# Side-chain substitutions in a minibinder against ATP synthase subunit delta

The starting design is a 63-residue minibinder that lays two helices against a mostly helical surface of ATP synthase subunit delta from Lactobacillaceae.

Target sequence: METGNAELMAIKAVFHNDPSLSMALAGPVLDLKQKDSIINSLIDGATSEYVKNFVKMVYDYGRINDMVAIIDEFGKLYDKKQGIVRASVVTAVPMNDEEKDKLTQTFAQRVGAKTVDLSAKVDSSIIGGAILSSDNVVYDGSVRTKIKEVRKLLS

Starting design: SMLLEMAMERAEAAIRAADEAERRVDDGDYEAGRRIRKSLIEEFAEILFEFHEIEEAEEAASN

Here is the predicted structure of the unmutated complex.
Amino acid sequence: METGNAELMAIKAVFHNDPSLSMALAGPVLDLKQKDSIINSLIDGATSEYVKNFVKMVYDYGRINDMVAIIDEFGKLYDKKQGIVRASVVTAVPMNDEEKDKLTQTFAQRVGAKTVDLSAKVDSSIIGGAILSSDNVVYDGSVRTKIKEVRKLLS
Amino acid sequence: SMLLEMAMERAEAAIRAADEAERRVDDGDYEAGRRIRKSLIEEFAEILFEFHEIEEAEEAASN
């Protein structure tokens, strides 16, 4: 079990869900005692020493506004070590479990991943096919896009 | 632990180097500023990942 990774994700969620937290910790309104109390409260639930030290270091060096971006970048390094690729897929109609499993396996093989964490959504406006997104790369195999490509050639 | 403390000292040195480079950007090179901030974020993330690797190796040695 990877406790430190889970603790970092929880900390990211706190900062992501409360933008005023970064502004308060970075701003001039609170004194150092108040800021220290907030930081200590934030890490109080963590058991991983490296997580506590990291959060304190980011705060001490005035980099709180970079906290979410740093944890996001760490997550990419962590996923790469674990062989996890996270992807989303949009289809025109719901996929059954067999279709989802096949797509997951095919995509894992294509990208060389041990595991694909696939989230699925339905959007009938694509008409058919699938749009797969991973790490800012989009693989758009939708019927909607093929129609647009044909229109462009005929224009 | 001493391994963790050494990793923290490396992290602090990297932060100081990046902060010094960032101050040069205040002299007006906007695009260099973006690259330095991105590089700092990446360096922090790599240092954090090294901390994670050290802790994981220590846990494996305990088994």

On the binder's first helix, M8, A11 and I15 cover target M57, while D19 and E22 form salt bridges with target R63. Along the second, binder I41, F44, A45, L48 and F49 follow a largely nonpolar strip that includes target F54, I70, F74 and L77.

Structures and outcomes alike are computed, not measured, with each effect drawn from comparing predicted interfaces. Each round makes substitutions in the best binder so far, called the reference.

## Round 1: Positions 41 and 48

For the variant with I to R at position 41 and L to H at position 48, predicted affinity declines sharply. In the reference, binder I41 lies against target D66, A69 and I70, and binder L48 nestles among target L8, Y50, F54 and F74. The variant cannot be placed reliably. Burying polar groups is probably costly here, though either substitution could be responsible.

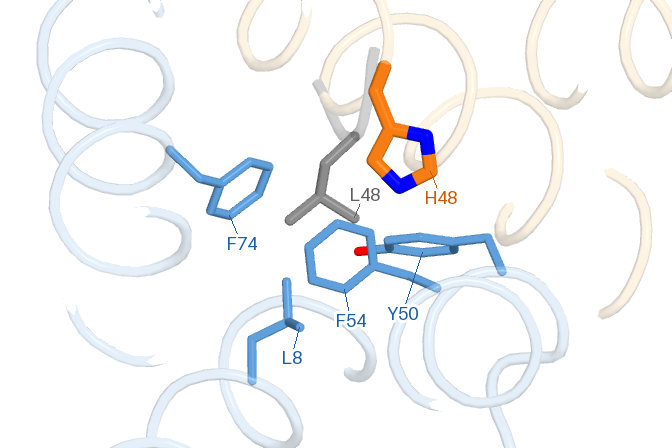
L to H at position 48, overlaid on the reference pose near target L8, Y50, F54 and F74, with the old side chain gray, the new one orange and target residues blue. In every panel, a dashed line is a polar contact in that particular model; some don't hold up in repeat predictions, and the text doesn't count them.

## Round 2: Positions 8 and 49

With M to E at position 8 and F to R at position 49, the binder is predicted to bind about as well as before. Binder E8 loses methionine's contacts with target N53 and M57. Binder R49 gives up target Y78 and K81 but keeps F74 and L77, perhaps because arginine's hydrocarbon stem partly replaces the ring. The reference stays.

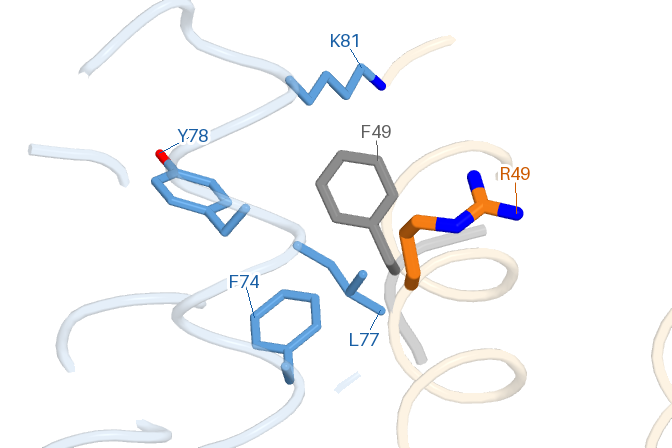
F to R at position 49, with target F74, L77, Y78 and K81.

## Round 3: Positions 22 and 45

The prediction for E to Y at position 22 with A to G at position 45 is an improvement over the reference. Binder Y22 loses the salt bridge to target R63 and finds no steady partner. Binder G45 only grazes the target around E73 and F74, where alanine rests directly. These contacts do not explain the gain. Both substitutions are carried forward.

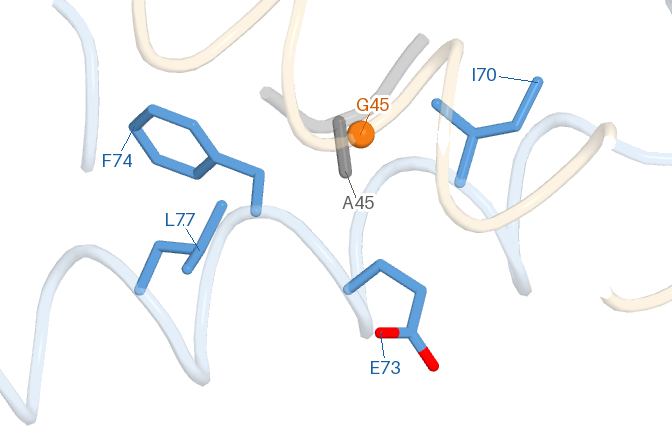
A to G at position 45, with target I70, E73, F74 and L77.

## Round 4: Position 45

Modelling places G to A at position 45 level with the reference. The restored methyl group meets target E73 and F74 again without evident benefit, which suggests that the previous gain comes from position 22. Glycine stays.

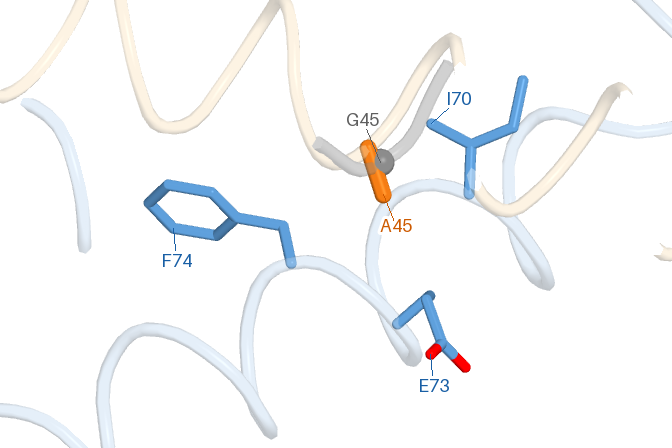
G to A at position 45, with target I70, E73 and F74.

## Round 5: Position 53

Judged against the reference, E to Y at position 53 weakens predicted binding. Both side chains lean against target K81, but only glutamate forms a salt bridge with it. The charge pair therefore seems to matter, and binder E53 is retained.

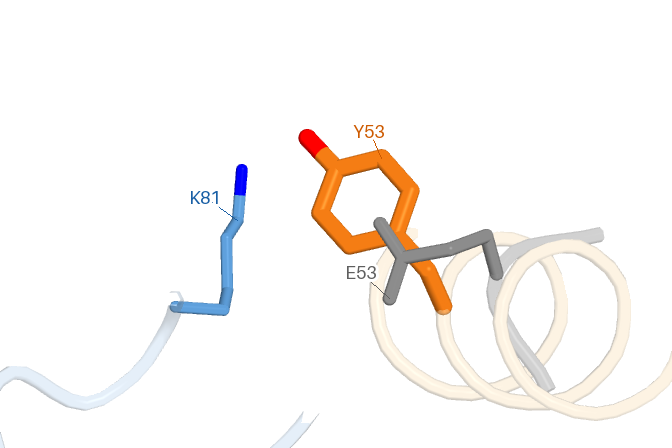
E to Y at position 53, with target K81.

## Round 6: Position 44

For F to L at position 44, predicted affinity improves greatly. Binder F44 contacts target F54, V58 and I70, whereas leucine keeps only F54 and I70. Meanwhile, binder E12 and I15 reach target M57, and binder D19 regains its salt bridge with target R63. The smaller side chain may let the first helix settle more favorably. This variant becomes the reference.

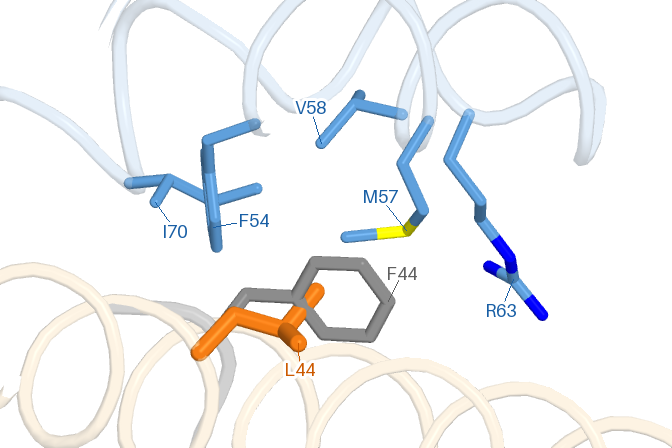
F to L at position 44, with target F54, M57, V58, R63 and I70.

## Round 7: Positions 18 and 44

With A to E at position 18 and L to F at position 44, the binder is expected to bind far worse. Binder E18 forms a salt bridge with target R63, which alanine only brushes. Binder F44 reaches target V58 again, while binder E12 and I15 lose target M57. This reversal points toward phenylalanine, although its effect is not isolated here. Neither substitution is kept.

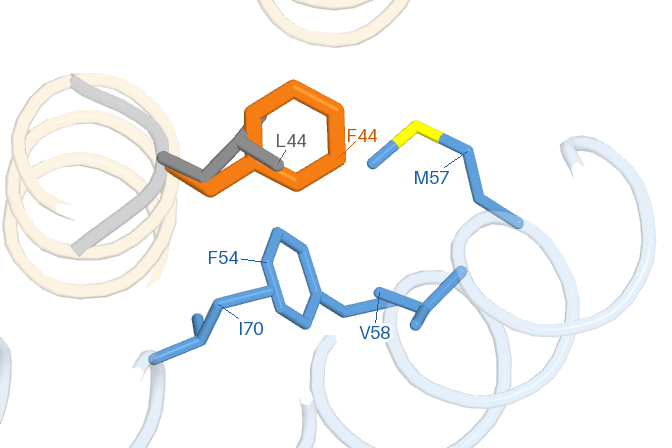
L to F at position 44, with target F54, M57, V58 and I70.

## Round 8: Positions 40 and 45

The computed result for L to D at position 40 with G to D at position 45 is a steep decline from the reference. Before the change, binder L40 rests on target R63, and binder G45 skims target I70, E73, F74 and L77. No dependable arrangement emerges for the variant. Aspartate at position 45 would plausibly press a charge against nonpolar and acidic neighbors, but losing the leucine may also contribute.

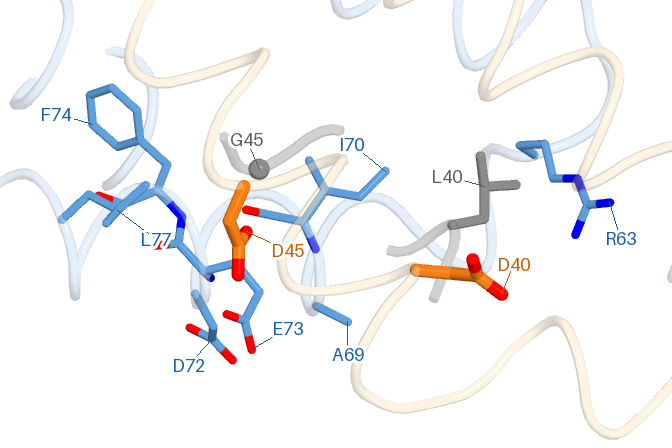
G to D at position 45 and L to D at position 40, overlaid on the reference pose near target R63, I70, E73, F74 and L77.

## Round 9: Positions 19 and 56

Modelling puts D to Y at position 19 with E to V at position 56 on a par with the reference. Binder Y19 lies against target R63 and trades the salt bridge for a hydrogen bond to the backbone of target Y61. Binder V56 removes a like charge near target E2 and just brushes target M1. Gains and losses may cancel, and the reference stands.

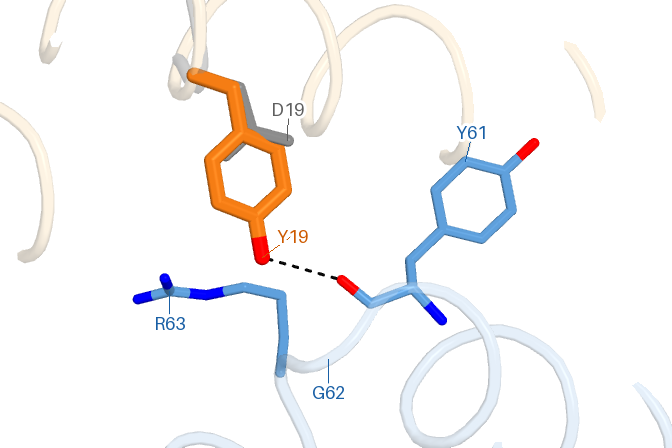
D to Y at position 19, with target Y61, G62 and R63.

## Round 10: Positions 41 and 51

Compared with the reference, I to M at position 41 with F to Y at position 51 diminishes predicted binding. Binder M41 keeps isoleucine's partners, target D66, A69 and I70, while binder Y51 holds target Y50 but loses F54. Either methionine's flexibility or tyrosine's added hydroxyl could account for the decline.

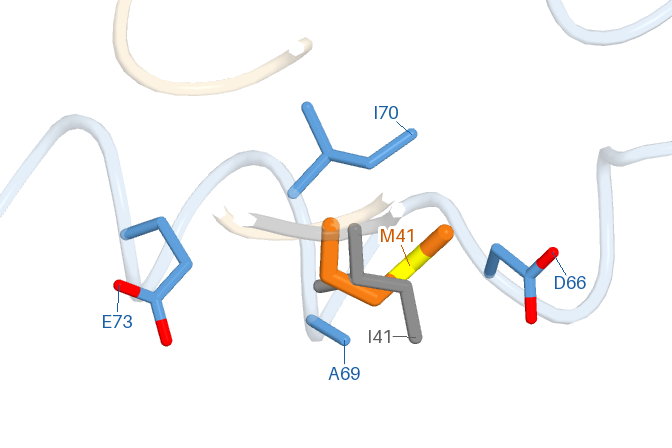
I to M at position 41, with target D66, A69, I70 and E73.

## Round 11: Positions 46 and 49

For E to L at position 46 with F to D at position 49, computed affinity falls steeply. In the reference, binder E46 touches target L77, and binder F49 sits among target F74, L77, Y78 and K81. The variant's placement is too uncertain to read contacts from. Aspartate is the likelier cause, since it lacks the long nonpolar portion that phenylalanine and arginine both offer.

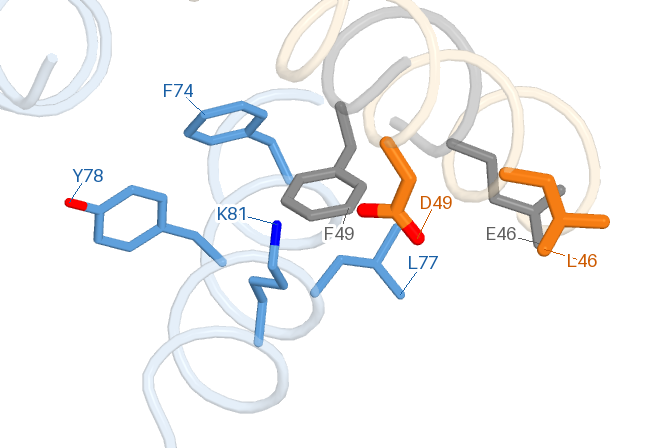
F to D at position 49 and E to L at position 46, overlaid on the reference pose near target F74, L77, Y78 and K81.

## Round 12: Positions 8 and 12

With M to L at position 8 and E to K at position 12, modelled binding ends up much as before. Binder L8 keeps target M57 but loses N53. Binder K12 meets target M57 and Y61 as glutamate does, despite the reversed charge. The reference is unchanged.

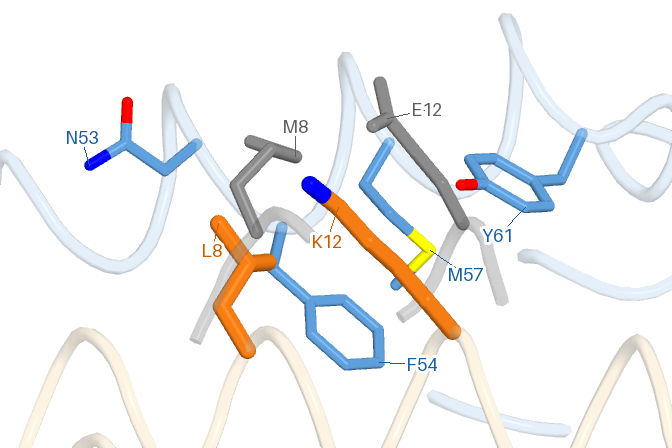
M to L at position 8 and E to K at position 12, with target N53, F54, M57 and Y61.

## Round 13: Positions 41 and 59

The prediction for I to K at position 41 with E to Y at position 59 is a decline from the reference. Binder K41 still contacts target D66, A69 and I70, but binder R37 loses its salt bridge to that aspartate. Binder Y59 settles onto target M1, which glutamate hardly reaches. Each variant replacing binder I41 so far fares worse, suggesting a preference for isoleucine, though each carries a second substitution.

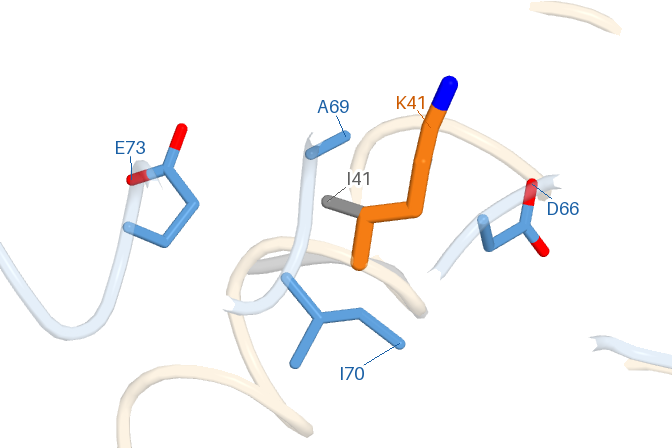
I to K at position 41, with target D66, A69, I70 and E73.

## Round 14: Positions 12 and 51

Modelling ranks E to K at position 12 with F to M at position 51 above the reference. Both positions keep their target partners: M57 and Y61 for lysine, Y50 and F54 for methionine. Target F54 also gains contact with binder M8 and loses binder L44. Since lysine appears in the neutral variant of round 12, a better fit by flexible methionine is the likelier explanation, though unproven. Both substitutions are carried forward.

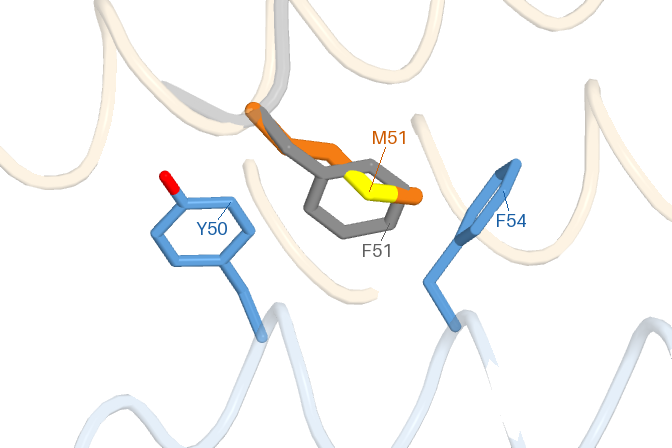
F to M at position 51, with target Y50 and F54.

## Round 15: Positions 12 and 37

Judged against the reference, K to I at position 12 with R to K at position 37 leaves predicted binding essentially unchanged. Binder I12 still lies along target M57 and Y61, and binder K37 preserves the positive charge that pairs with target D66. Neither is adopted.

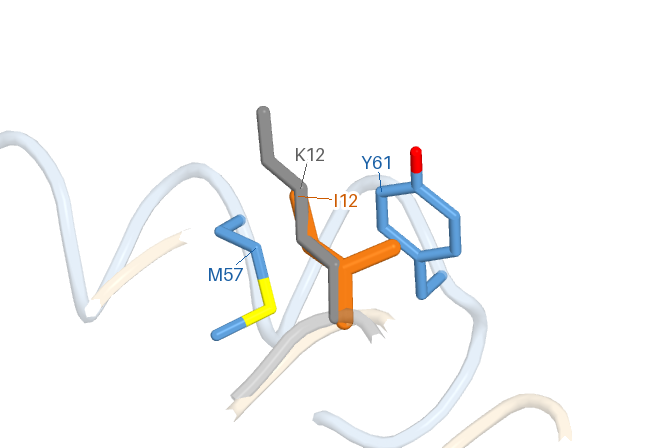
K to I at position 12, with target M57 and Y61.

## Round 16: Positions 37 and 46

For R to Y at position 37 with E to I at position 46, predicted affinity holds steady. Binder Y37 replaces the salt bridge to target D66 with a hydrogen bond and close packing, which may compensate. Binder I46 touches target L77 as glutamate does. The reference stays.

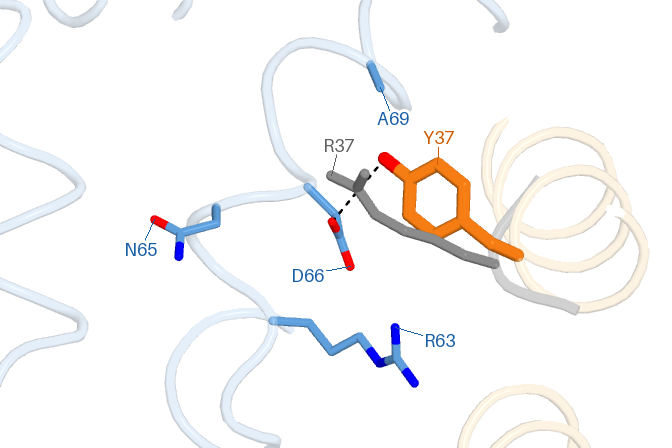
R to Y at position 37, with target R63, N65, D66 and A69.

## Round 17: Position 12

With K to Q at position 12, the binder is expected to bind about as well as before. Glutamine keeps the contacts with target M57 and Y61, so a positive charge appears unnecessary here. Lysine remains in the reference.

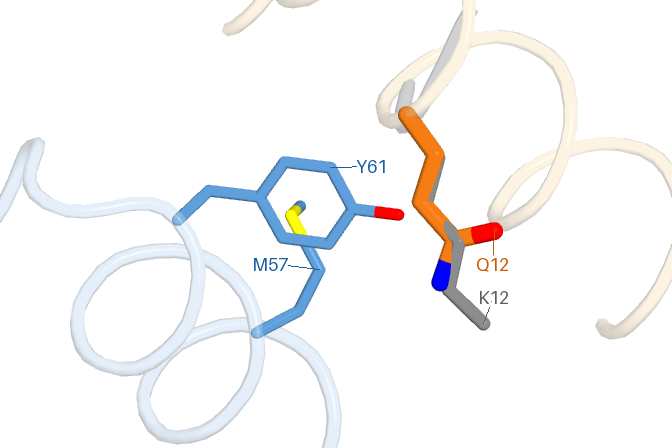
K to Q at position 12, with target M57 and Y61.

## Round 18: Position 16

The computed result for R to E at position 16 shows no real departure from the reference. Glutamate rests against target Y61, which arginine only skims, but the added contact brings no evident advantage and the substitution is not kept.

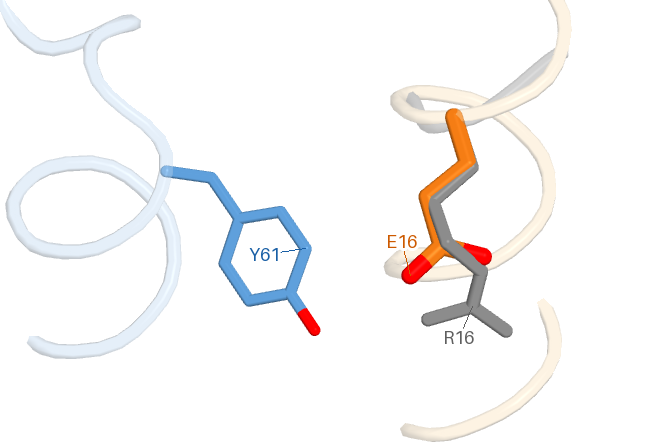
R to E at position 16, with target Y61.

## The final design and what the target favors

The best design is the round 14 variant, predicted to bind far better than the start. It carries E to K at position 12, E to Y at position 22, F to L at position 44, A to G at position 45 and F to M at position 51.

Final design: SMLLEMAMERAKAAIRAADEAYRRVDDGDYEAGRRIRKSLIEELGEILFEMHEIEEAEEAASN

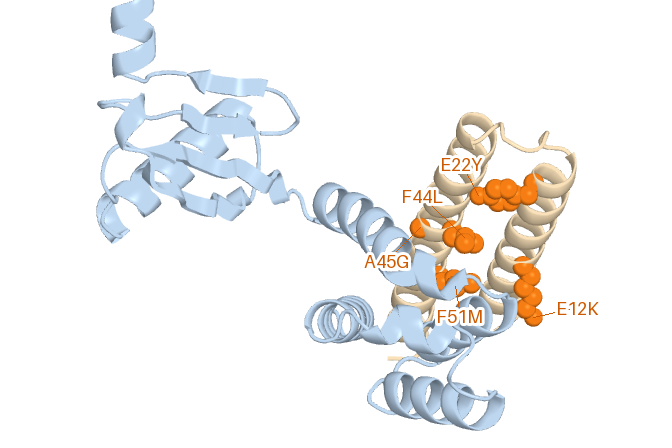
The final complex, with the target pale blue, the binder pale orange and side chains that differ from the start as orange spheres.

The predictions favor a nonpolar face of well-sized side chains on the binder's second helix. The clearest preference is leucine over phenylalanine at position 44, beside target I70. Glycine and alanine serve equally at position 45. Paired substitutions give less direct support for isoleucine at 41, leucine at 48, a large side chain at 49 and methionine at 51.

Around this core, the predictions favor glutamate at position 53, opposite target K81. Binder positions 8, 12 and 15 cover target M57, with 8 and 12 accepting varied chemistry. Positions 19 and 37 tolerate a hydrogen-bonding tyrosine in place of a salt bridge, and tyrosine seems helpful at 22 for reasons the contacts do not reveal.

The main thing to avoid is new polarity in the core: variants with arginine at 41 plus histidine at 48, aspartates at 40 and 45, or aspartate at 49 plus leucine at 46 are all predicted to bind far worse.